An aspartate in a loop near the target's C-terminus is the landmark of this site: two of the binder's loops meet on it, one hydrogen bonding to its backbone and the other to its side chain. The target is a DUF2218 domain-containing protein from Parapedobacter, and the binder is a nanobody. Nothing here has been assayed, so every structure and every effect on binding is a computed prediction.

Target sequence: MKKSISIIQTQAASSYIGKLCRHFRHKTEATYTPTTGRAIFPFGTCEMIAKPDQLVFDITASNAEDIEKIKGVLVRHLLKFSYKEELIIEWQDDMASSTD

Starting nanobody: QVQLVETGGGLVQPGGSLRLSCTASGFTLGFFNMNWVRQAPGKGLEWLSGISSSGGSTYYADSVKGRFTISRDNAKNTLYLQMNSLQPDDTAVYFCAKSLLVLRRGGGRPVLNIWGQGTQVTVSS

The two are predicted to dock like this:
Amino acid sequence: MKKSISIIQTQAASSYIGKLCRHFRHKTEATYTPTTGRAIFPFGTCEMIAKPDQLVFDITASNAEDIEKIKGVLVRHLLKFSYKEELIIEWQDDMASSTD
Amino acid sequence: QVQLVETGGGLVQPGGSLRLSCTASGFTLGFFNMNWVRQAPGKGLEWLSGISSSGGSTYYADSVKGRFTISRDNAKNTLYLQMNSLQPDDTAVYFCAKSLLVLRRGGGRPVLNIWGQGTQVTVSS
């Protein structure tokens, strides 16, 4: 499995998780709490964590192309919800196979 | 102490070749997409090439396509640029850089956030 993680500085993480998961429920399985979110797509999974000053995305897919597809879905929708602030997104890709 | 250091520049004749190296310290290069950029004397920055974190995808500006090859060795924490068929207008300082994405109203745009010091390439008879 390939993974990628982004840690985004924001005080609105819980609000973004809610907005993203409510939107994704139209298309796929998505659940959330005030501090966590999970969206299951046909091409992979996104785990979300809200901390006071951070939004964490942890995405998993079987190949690099699907990792990039999930990144695109997240970025496109986050852009719509983040209109009041500037967000800096840096992905840390781990494309090495894991036996765990 | 995040750092990128370019090496391998120098003086070459027209038609010659050089291989540039960019070594990262303080972070794992293999986690990130990487880029080569150059600045000719008195000119702005020109993006040349990009490579995905795994090395599976490569991208080139039209000005260097077919002549330059980007590659990486993640085990050595090093990025490379092989430059062939060099011409005088390739004379520039060459930089490697890490990119990230900035979202703001109007869309997302890539930004190069960590740069090396650069290495001089001079193509002259």

Numbering runs sequentially along each chain, with no antibody scheme. The aspartate is target Asp93, and the loops that reach it are CDR1 and CDR2. CDR3 lies along a target strand, pairing with the backbone of Leu87 and Ile89, while the binder's Lys98 and Arg104 form salt bridges with target Glu90 and Glu86, respectively. Each edit is made to the current lead, which at first is the starting nanobody.

## Trial 1: Arg105

We begin in CDR3 with arginine 105 to leucine. The arginine only grazes target Tyr83. The calculation strongly disfavors the edit and finds no reliable placement for the binder. So light a contact does not explain this, though losing a positive charge near an acidic site may matter.

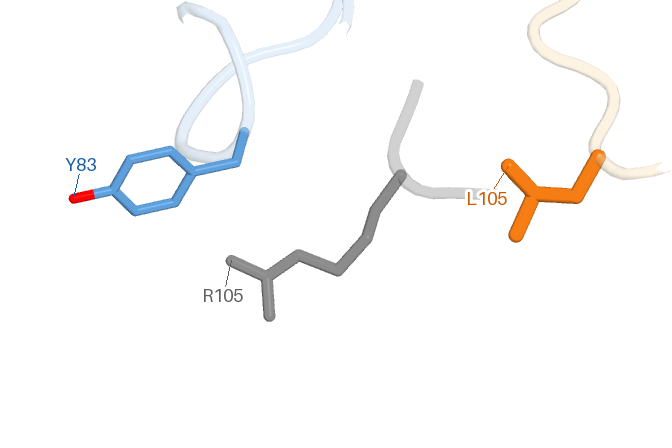
Arginine 105 to leucine, overlaid on the earlier pose near target Tyr83, with the old side chain gray, the new one orange and target residues blue. Dashes in these pictures mark polar contacts in a single prediction; a bond that most other predictions lack is treated as absent in the text.

## Trial 2: Phe31

In CDR1, the edit is phenylalanine 31 to serine. The ring rests against target Gln92 and Asp93, and the backbone hydrogen bonds to that of Asp93. The variant is a far poorer predicted binder, with no dependable pose. In this design, the ring's packing may help hold CDR1 in place.

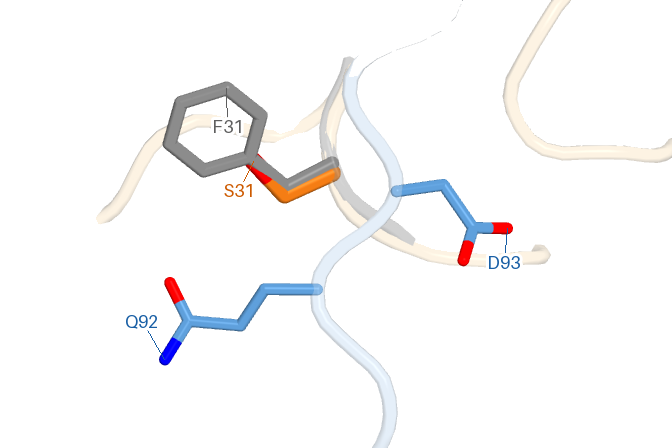
Phenylalanine 31 to serine, overlaid on the earlier pose beside target Gln92 and Asp93.

## Trial 3: Leu101

Leucine 101 to phenylalanine alters a CDR3 residue that touches target Val75 and pairs with the backbone of Ile89. The predicted effect is strongly negative, and the binder's position becomes uncertain. The larger, rigid ring probably cannot fit against the helix while the backbones stay paired.

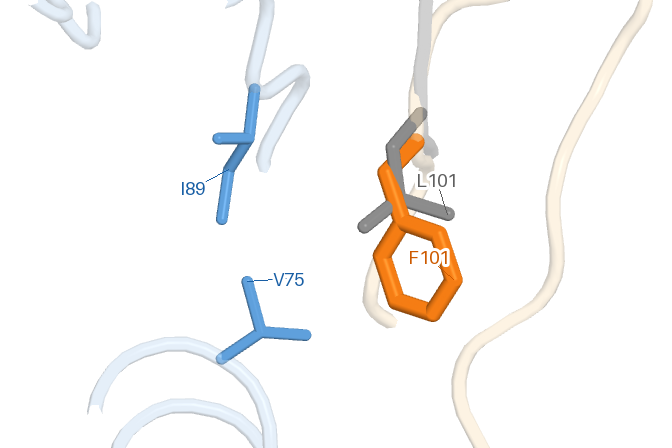
Leucine 101 to phenylalanine, with target Val75 and Ile89.

## Trial 4: Leu103

Next is leucine 103 to aspartate. This CDR3 leucine sits among target Val75, Leu78, Leu79 and Ile89, and its backbone bonds to that of Leu87. The edit is heavily disfavored by the calculation, and no convincing complex forms. The likely cost is burying a carboxylate in a hydrophobic patch that cannot replace its lost water.

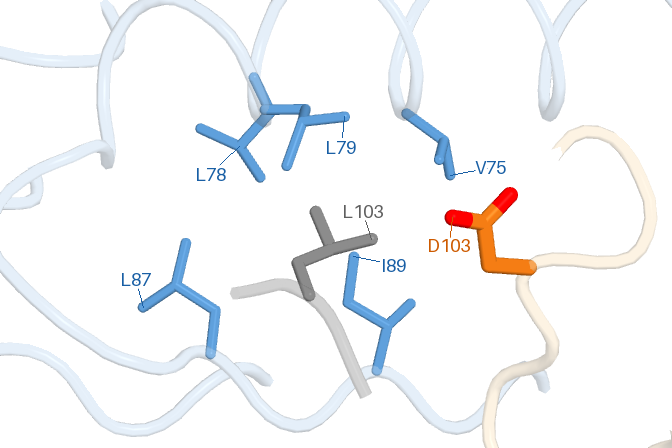
Leucine 103 to aspartate, overlaid on the earlier pose among target Val75, Leu78, Leu79, Leu87 and Ile89.

## Trial 5: Gly55

Glycine 55 to threonine adds a side chain in CDR2, where the glycine has no consistent target contact. The variant is a better predicted binder and becomes the current lead. Thr55 lies against target Ala64, and the binder's neighboring Ser54 gains a hydrogen bond to target Glu68. This foothold on the helix, perhaps with a stiffer loop, plausibly explains the gain.

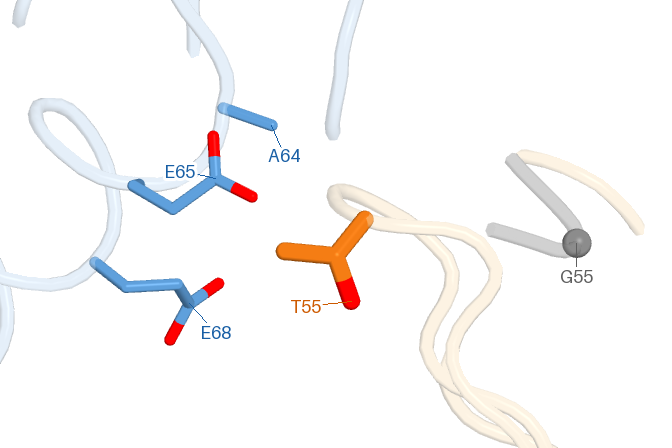
Glycine 55 to threonine near target Ala64, Glu65 and Glu68, with the old binder overlaid on the new pose.

## Trial 6: Phe31

With Thr55 in place, the edit is again phenylalanine 31 to serine. The phenylalanine now leans on target Gln92 and keeps its backbone bond to Asp93. The predicted effect is strongly negative, leaving no trustworthy pose. The added CDR2 contact apparently cannot make up for the ring.

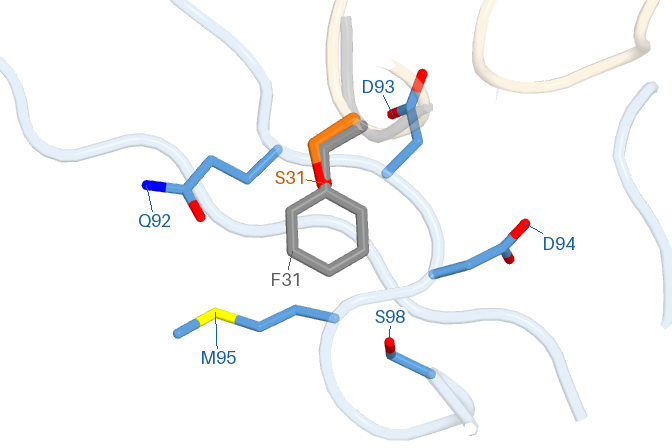
Phenylalanine 31 to serine, overlaid on the earlier pose beside target Gln92, Asp93, Asp94 and Met95.

## Trial 7: Phe32

Phenylalanine 32 to serine changes the adjacent CDR1 ring, which lies across target Glu90, Trp91 and Gln92. This is a much poorer predicted binder, and it cannot be placed with confidence. Serine is presumably too small to cover that stretch of loop.

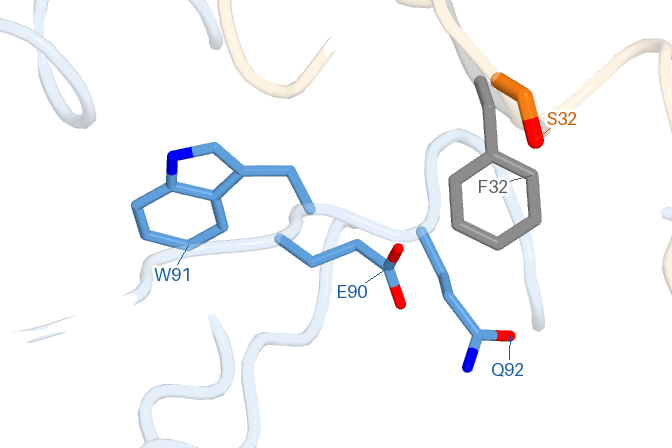
Phenylalanine 32 to serine, overlaid on the earlier pose against target Glu90, Trp91 and Gln92.

## Trial 8: Ser53

Serine 53 to alanine edits the CDR2 residue that touches and hydrogen bonds to target Asp93. The calculation strongly disfavors it, and the pose is no longer well defined. Since only a hydroxyl is removed, its bond to the aspartate looks important.

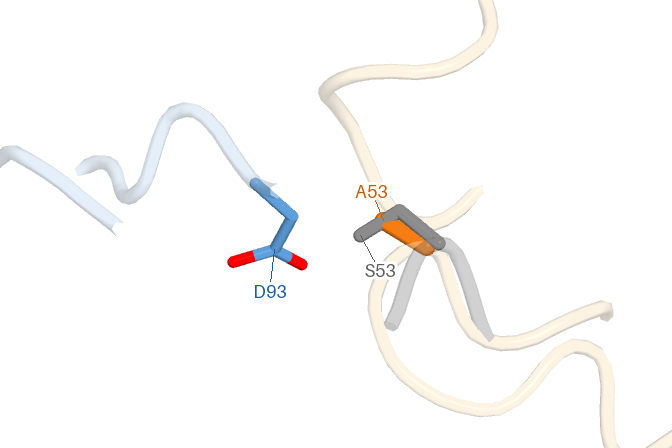
Serine 53 to alanine, overlaid on the earlier pose at target Asp93.

## Trial 9: Phe31

Phenylalanine 31 to glutamine puts a flexible amide where the old residue meets target Gln92 and the Asp93 backbone. The predicted effect is large and negative, with no settled binding position. In the current lead, a longer polar side chain seems to replace the ring no better than serine does.

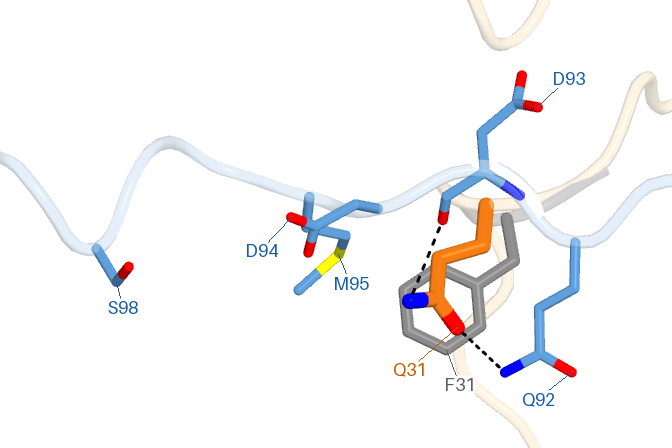
Phenylalanine 31 to glutamine, with target Gln92, Asp93, Asp94 and Met95.

## Trial 10: Ser54

In CDR2, serine 54 to asparagine enlarges a residue that contacts and hydrogen bonds to target Glu68. The variant is a far poorer predicted binder. Asn54 keeps that bond, adds one to the target's Ala64 backbone, and touches Ala64, Ile67 and Asp93. But the pose shifts: binder Phe32 loses its packing with target Trp91, and binder Ser53 its packing with Asp93. The local gains probably come at the expense of the wider fit.

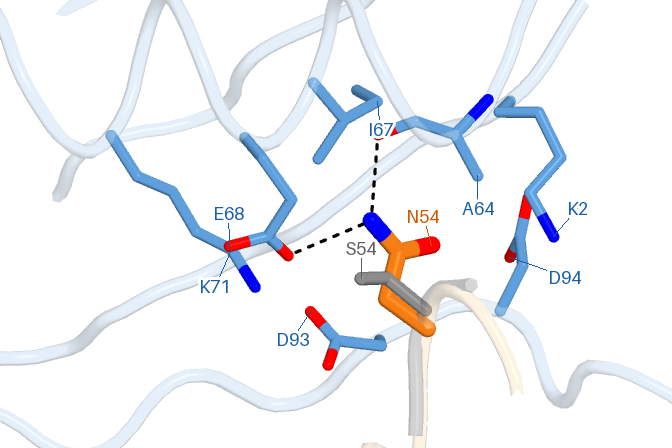
Serine 54 to asparagine, with target residues including Ala64, Ile67, Glu68 and Asp93.

## Trial 11: Arg104

Arginine 104 to leucine changes the CDR3 residue that forms a salt bridge with target Glu86. The edit is strongly disfavored by the calculation, which yields no reliable complex. Leucine cannot pair with a carboxylate, so the lost bridge is the likely cause.

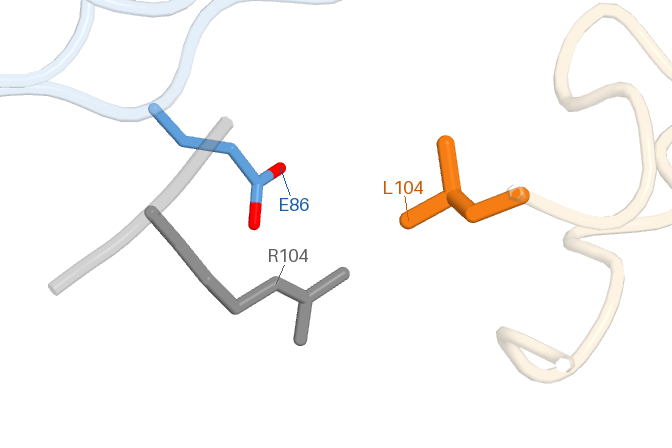
Arginine 104 to leucine, overlaid on the earlier pose at target Glu86.

## Trial 12: Phe31

Phenylalanine 31 to lysine brings a positive charge to the position that contacts target Gln92 and bonds to the Asp93 backbone. The predicted effect is sharply negative, and the pose is uncertain. Despite the acidic residues nearby, charge does not appear to substitute for the ring in this design.

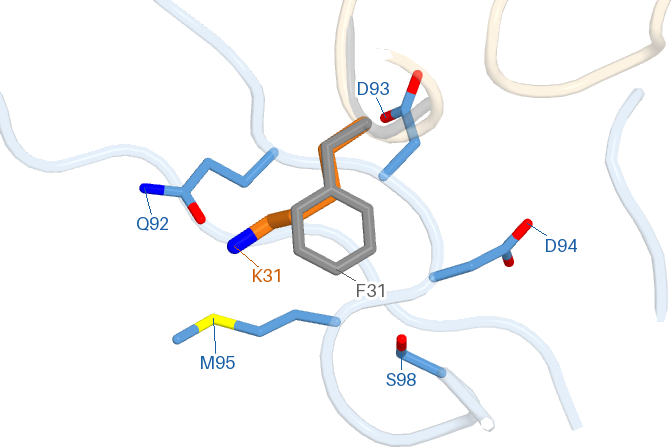
Phenylalanine 31 to lysine, overlaid on the earlier pose beside target Gln92, Asp93, Asp94 and Met95.

## Trial 13: Gly108

Glycine 108 to alanine adds a methyl group in CDR3, where the glycine just brushes target Leu79. The calculation favors the edit, and Ala108 joins Thr55 in the current lead. The alanine makes only glancing contact with target Val75 and Leu79, hardly enough to explain the result. It may instead restrict the loop to conformations that suit the target.

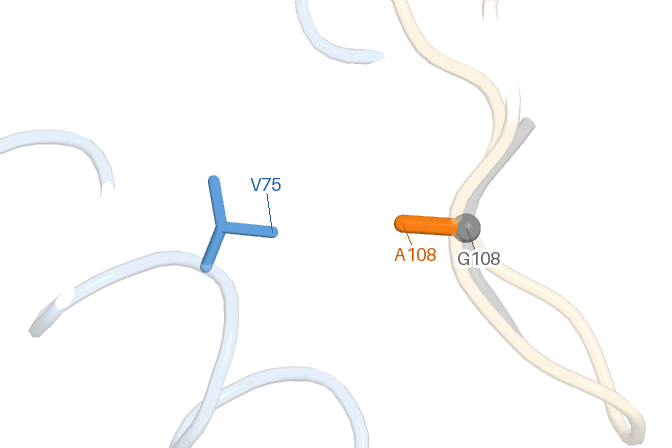
Glycine 108 to alanine, with target Val75.

## Trial 14: Phe31

Phenylalanine 31 to serine is now made alongside Thr55 and Ala108. Here the phenylalanine touches target Gln92 and Asp94 and bonds to the Asp93 backbone. The variant is a better predicted binder and takes over as the current lead. Ser31 gives up the ring's packing, keeps the backbone pairing and adds a second hydrogen bond to the Asp93 backbone.

Only Ala108 separates this variant from that of trial 6, so the edit's effect depends on a residue in another loop. Perhaps a steadier CDR3 holds the pose without the ring, letting the serine's hydroxyl contribute.

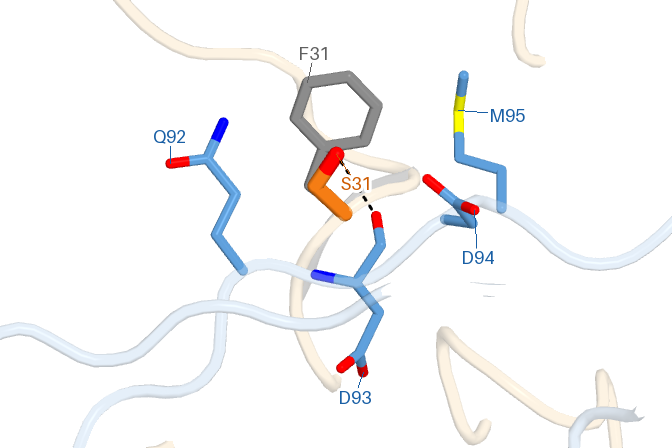
Phenylalanine 31 to serine, with target Gln92, Asp93, Asp94 and Met95.

## Trial 15: Ser53

The edit is serine 53 to valine. The serine touches and hydrogen bonds to target Asp93, and now also pairs with the backbone of Ala96. The predicted effect is strongly negative. Val53 still touches Asp93 but makes neither bond. Binder Ser54 gains packing against target Glu68, while Thr55 comes off target Ala64. As with alanine, the missing hydroxyl is the simplest explanation.

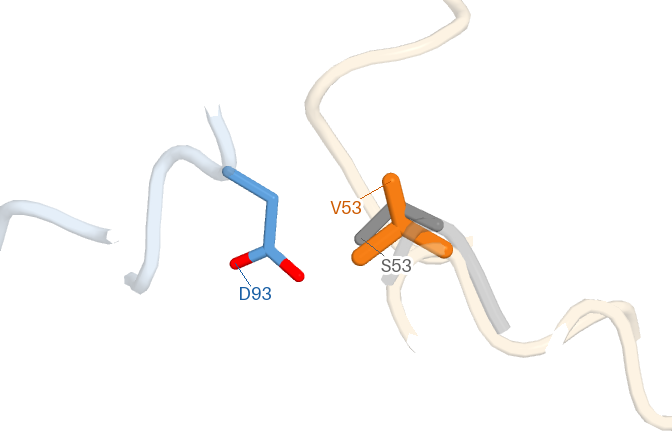
Serine 53 to valine, with target Asp93.

## Trial 16: Ser31

Serine 31 to arginine replaces the residue that bonds twice to the target's Asp93 backbone. The predicted effect is about neutral, so the current lead keeps serine. Arg31 makes both bonds and rests on target Gln92. In the framework, Arg72 gains hydrogen bonds to target Thr99, while binder Asp73 comes close to the like charge of target Asp100. These changes may offset one another, or simply count for little.

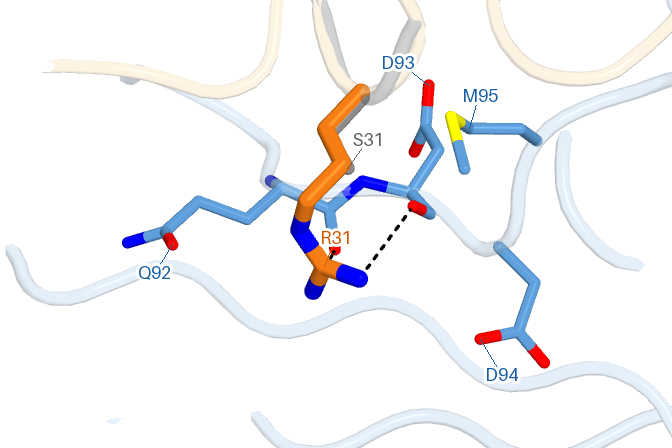
Serine 31 to arginine, with target Gln92, Asp93, Asp94 and Met95.

## Trial 17: Thr55

Threonine 55 to leucine lengthens the CDR2 side chain lying against target Ala64. The variant is a poorer predicted binder, and threonine stays. Leu55 reaches target Ala64, Glu65 and Glu68. The binder's Ser54 backbone also bonds to target Asp93, and its Arg72 meets target Asp100 in a salt bridge. The added contacts do not account for the loss, though a hydrophobic group may be costly beside two glutamates that prefer water.

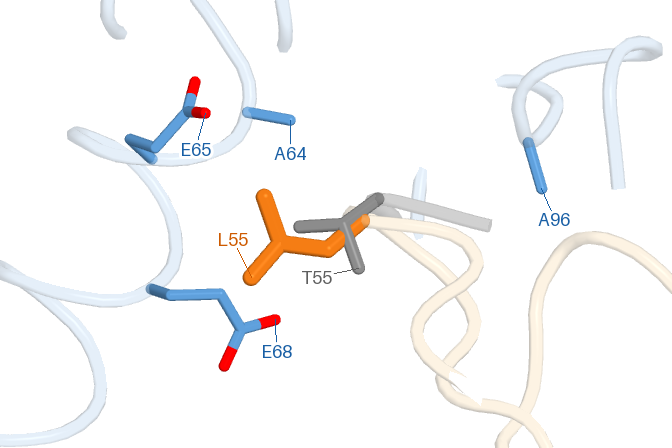
Threonine 55 to leucine, with target Ala64, Glu65, Glu68 and Ala96.

## The resulting design

The best design overall is that of trial 14, carrying glycine 55 to threonine, glycine 108 to alanine and phenylalanine 31 to serine. It is a far better predicted binder than the start, with a confidently modelled interface.

Final sequence: QVQLVETGGGLVQPGGSLRLSCTASGFTLGSFNMNWVRQAPGKGLEWLSGISSSTGSTYYADSVKGRFTISRDNAKNTLYLQMNSLQPDDTAVYFCAKSLLVLRRGGARPVLNIWGQGTQVTVSS

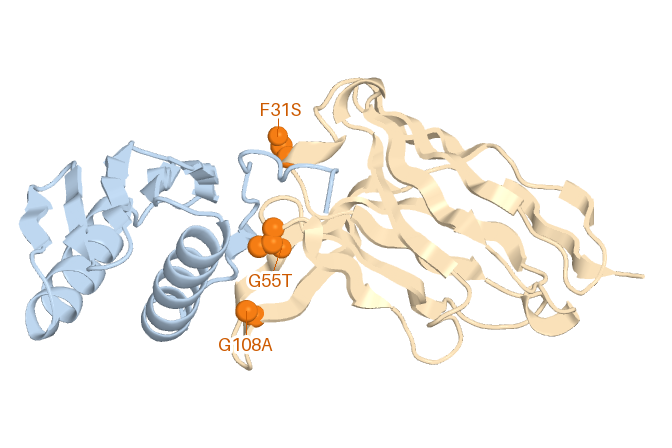
The whole final complex, with the target pale blue, the binder pale orange and the side chains that differ from the start as orange spheres.

## What this target wants

Along the target strand, the predictions favor a CDR3 that pairs backbone to backbone and offers aliphatic side chains: Leu101 against target Val75, and Leu103 in the patch formed by Val75, Leu78, Leu79 and Ile89. They favor keeping binder Arg104 opposite target Glu86, and also Arg105, whose role is less clear. The binder's Lys98, Leu100 and Val102 contact this region too, but are untested. Alanine is preferred to glycine at binder position 108.

Around target Asp93, the predictions favor the binder's Phe32 ring across the preceding residues, a hydroxyl at position 53, and small polar side chains at 54 and 55 facing the helix. Binder position 31 depends on context: phenylalanine beats every replacement tried with Gly108, whereas with Ala108 serine is preferred and arginine does about as well.

The predictions argue against an acidic group in the hydrophobic patch, an aromatic ring at binder position 101, leucine in place of Arg104 or Arg105, and a nonpolar residue at 53. They also disfavor the larger side chains tried at 54 and 55, even though those touch more of the target.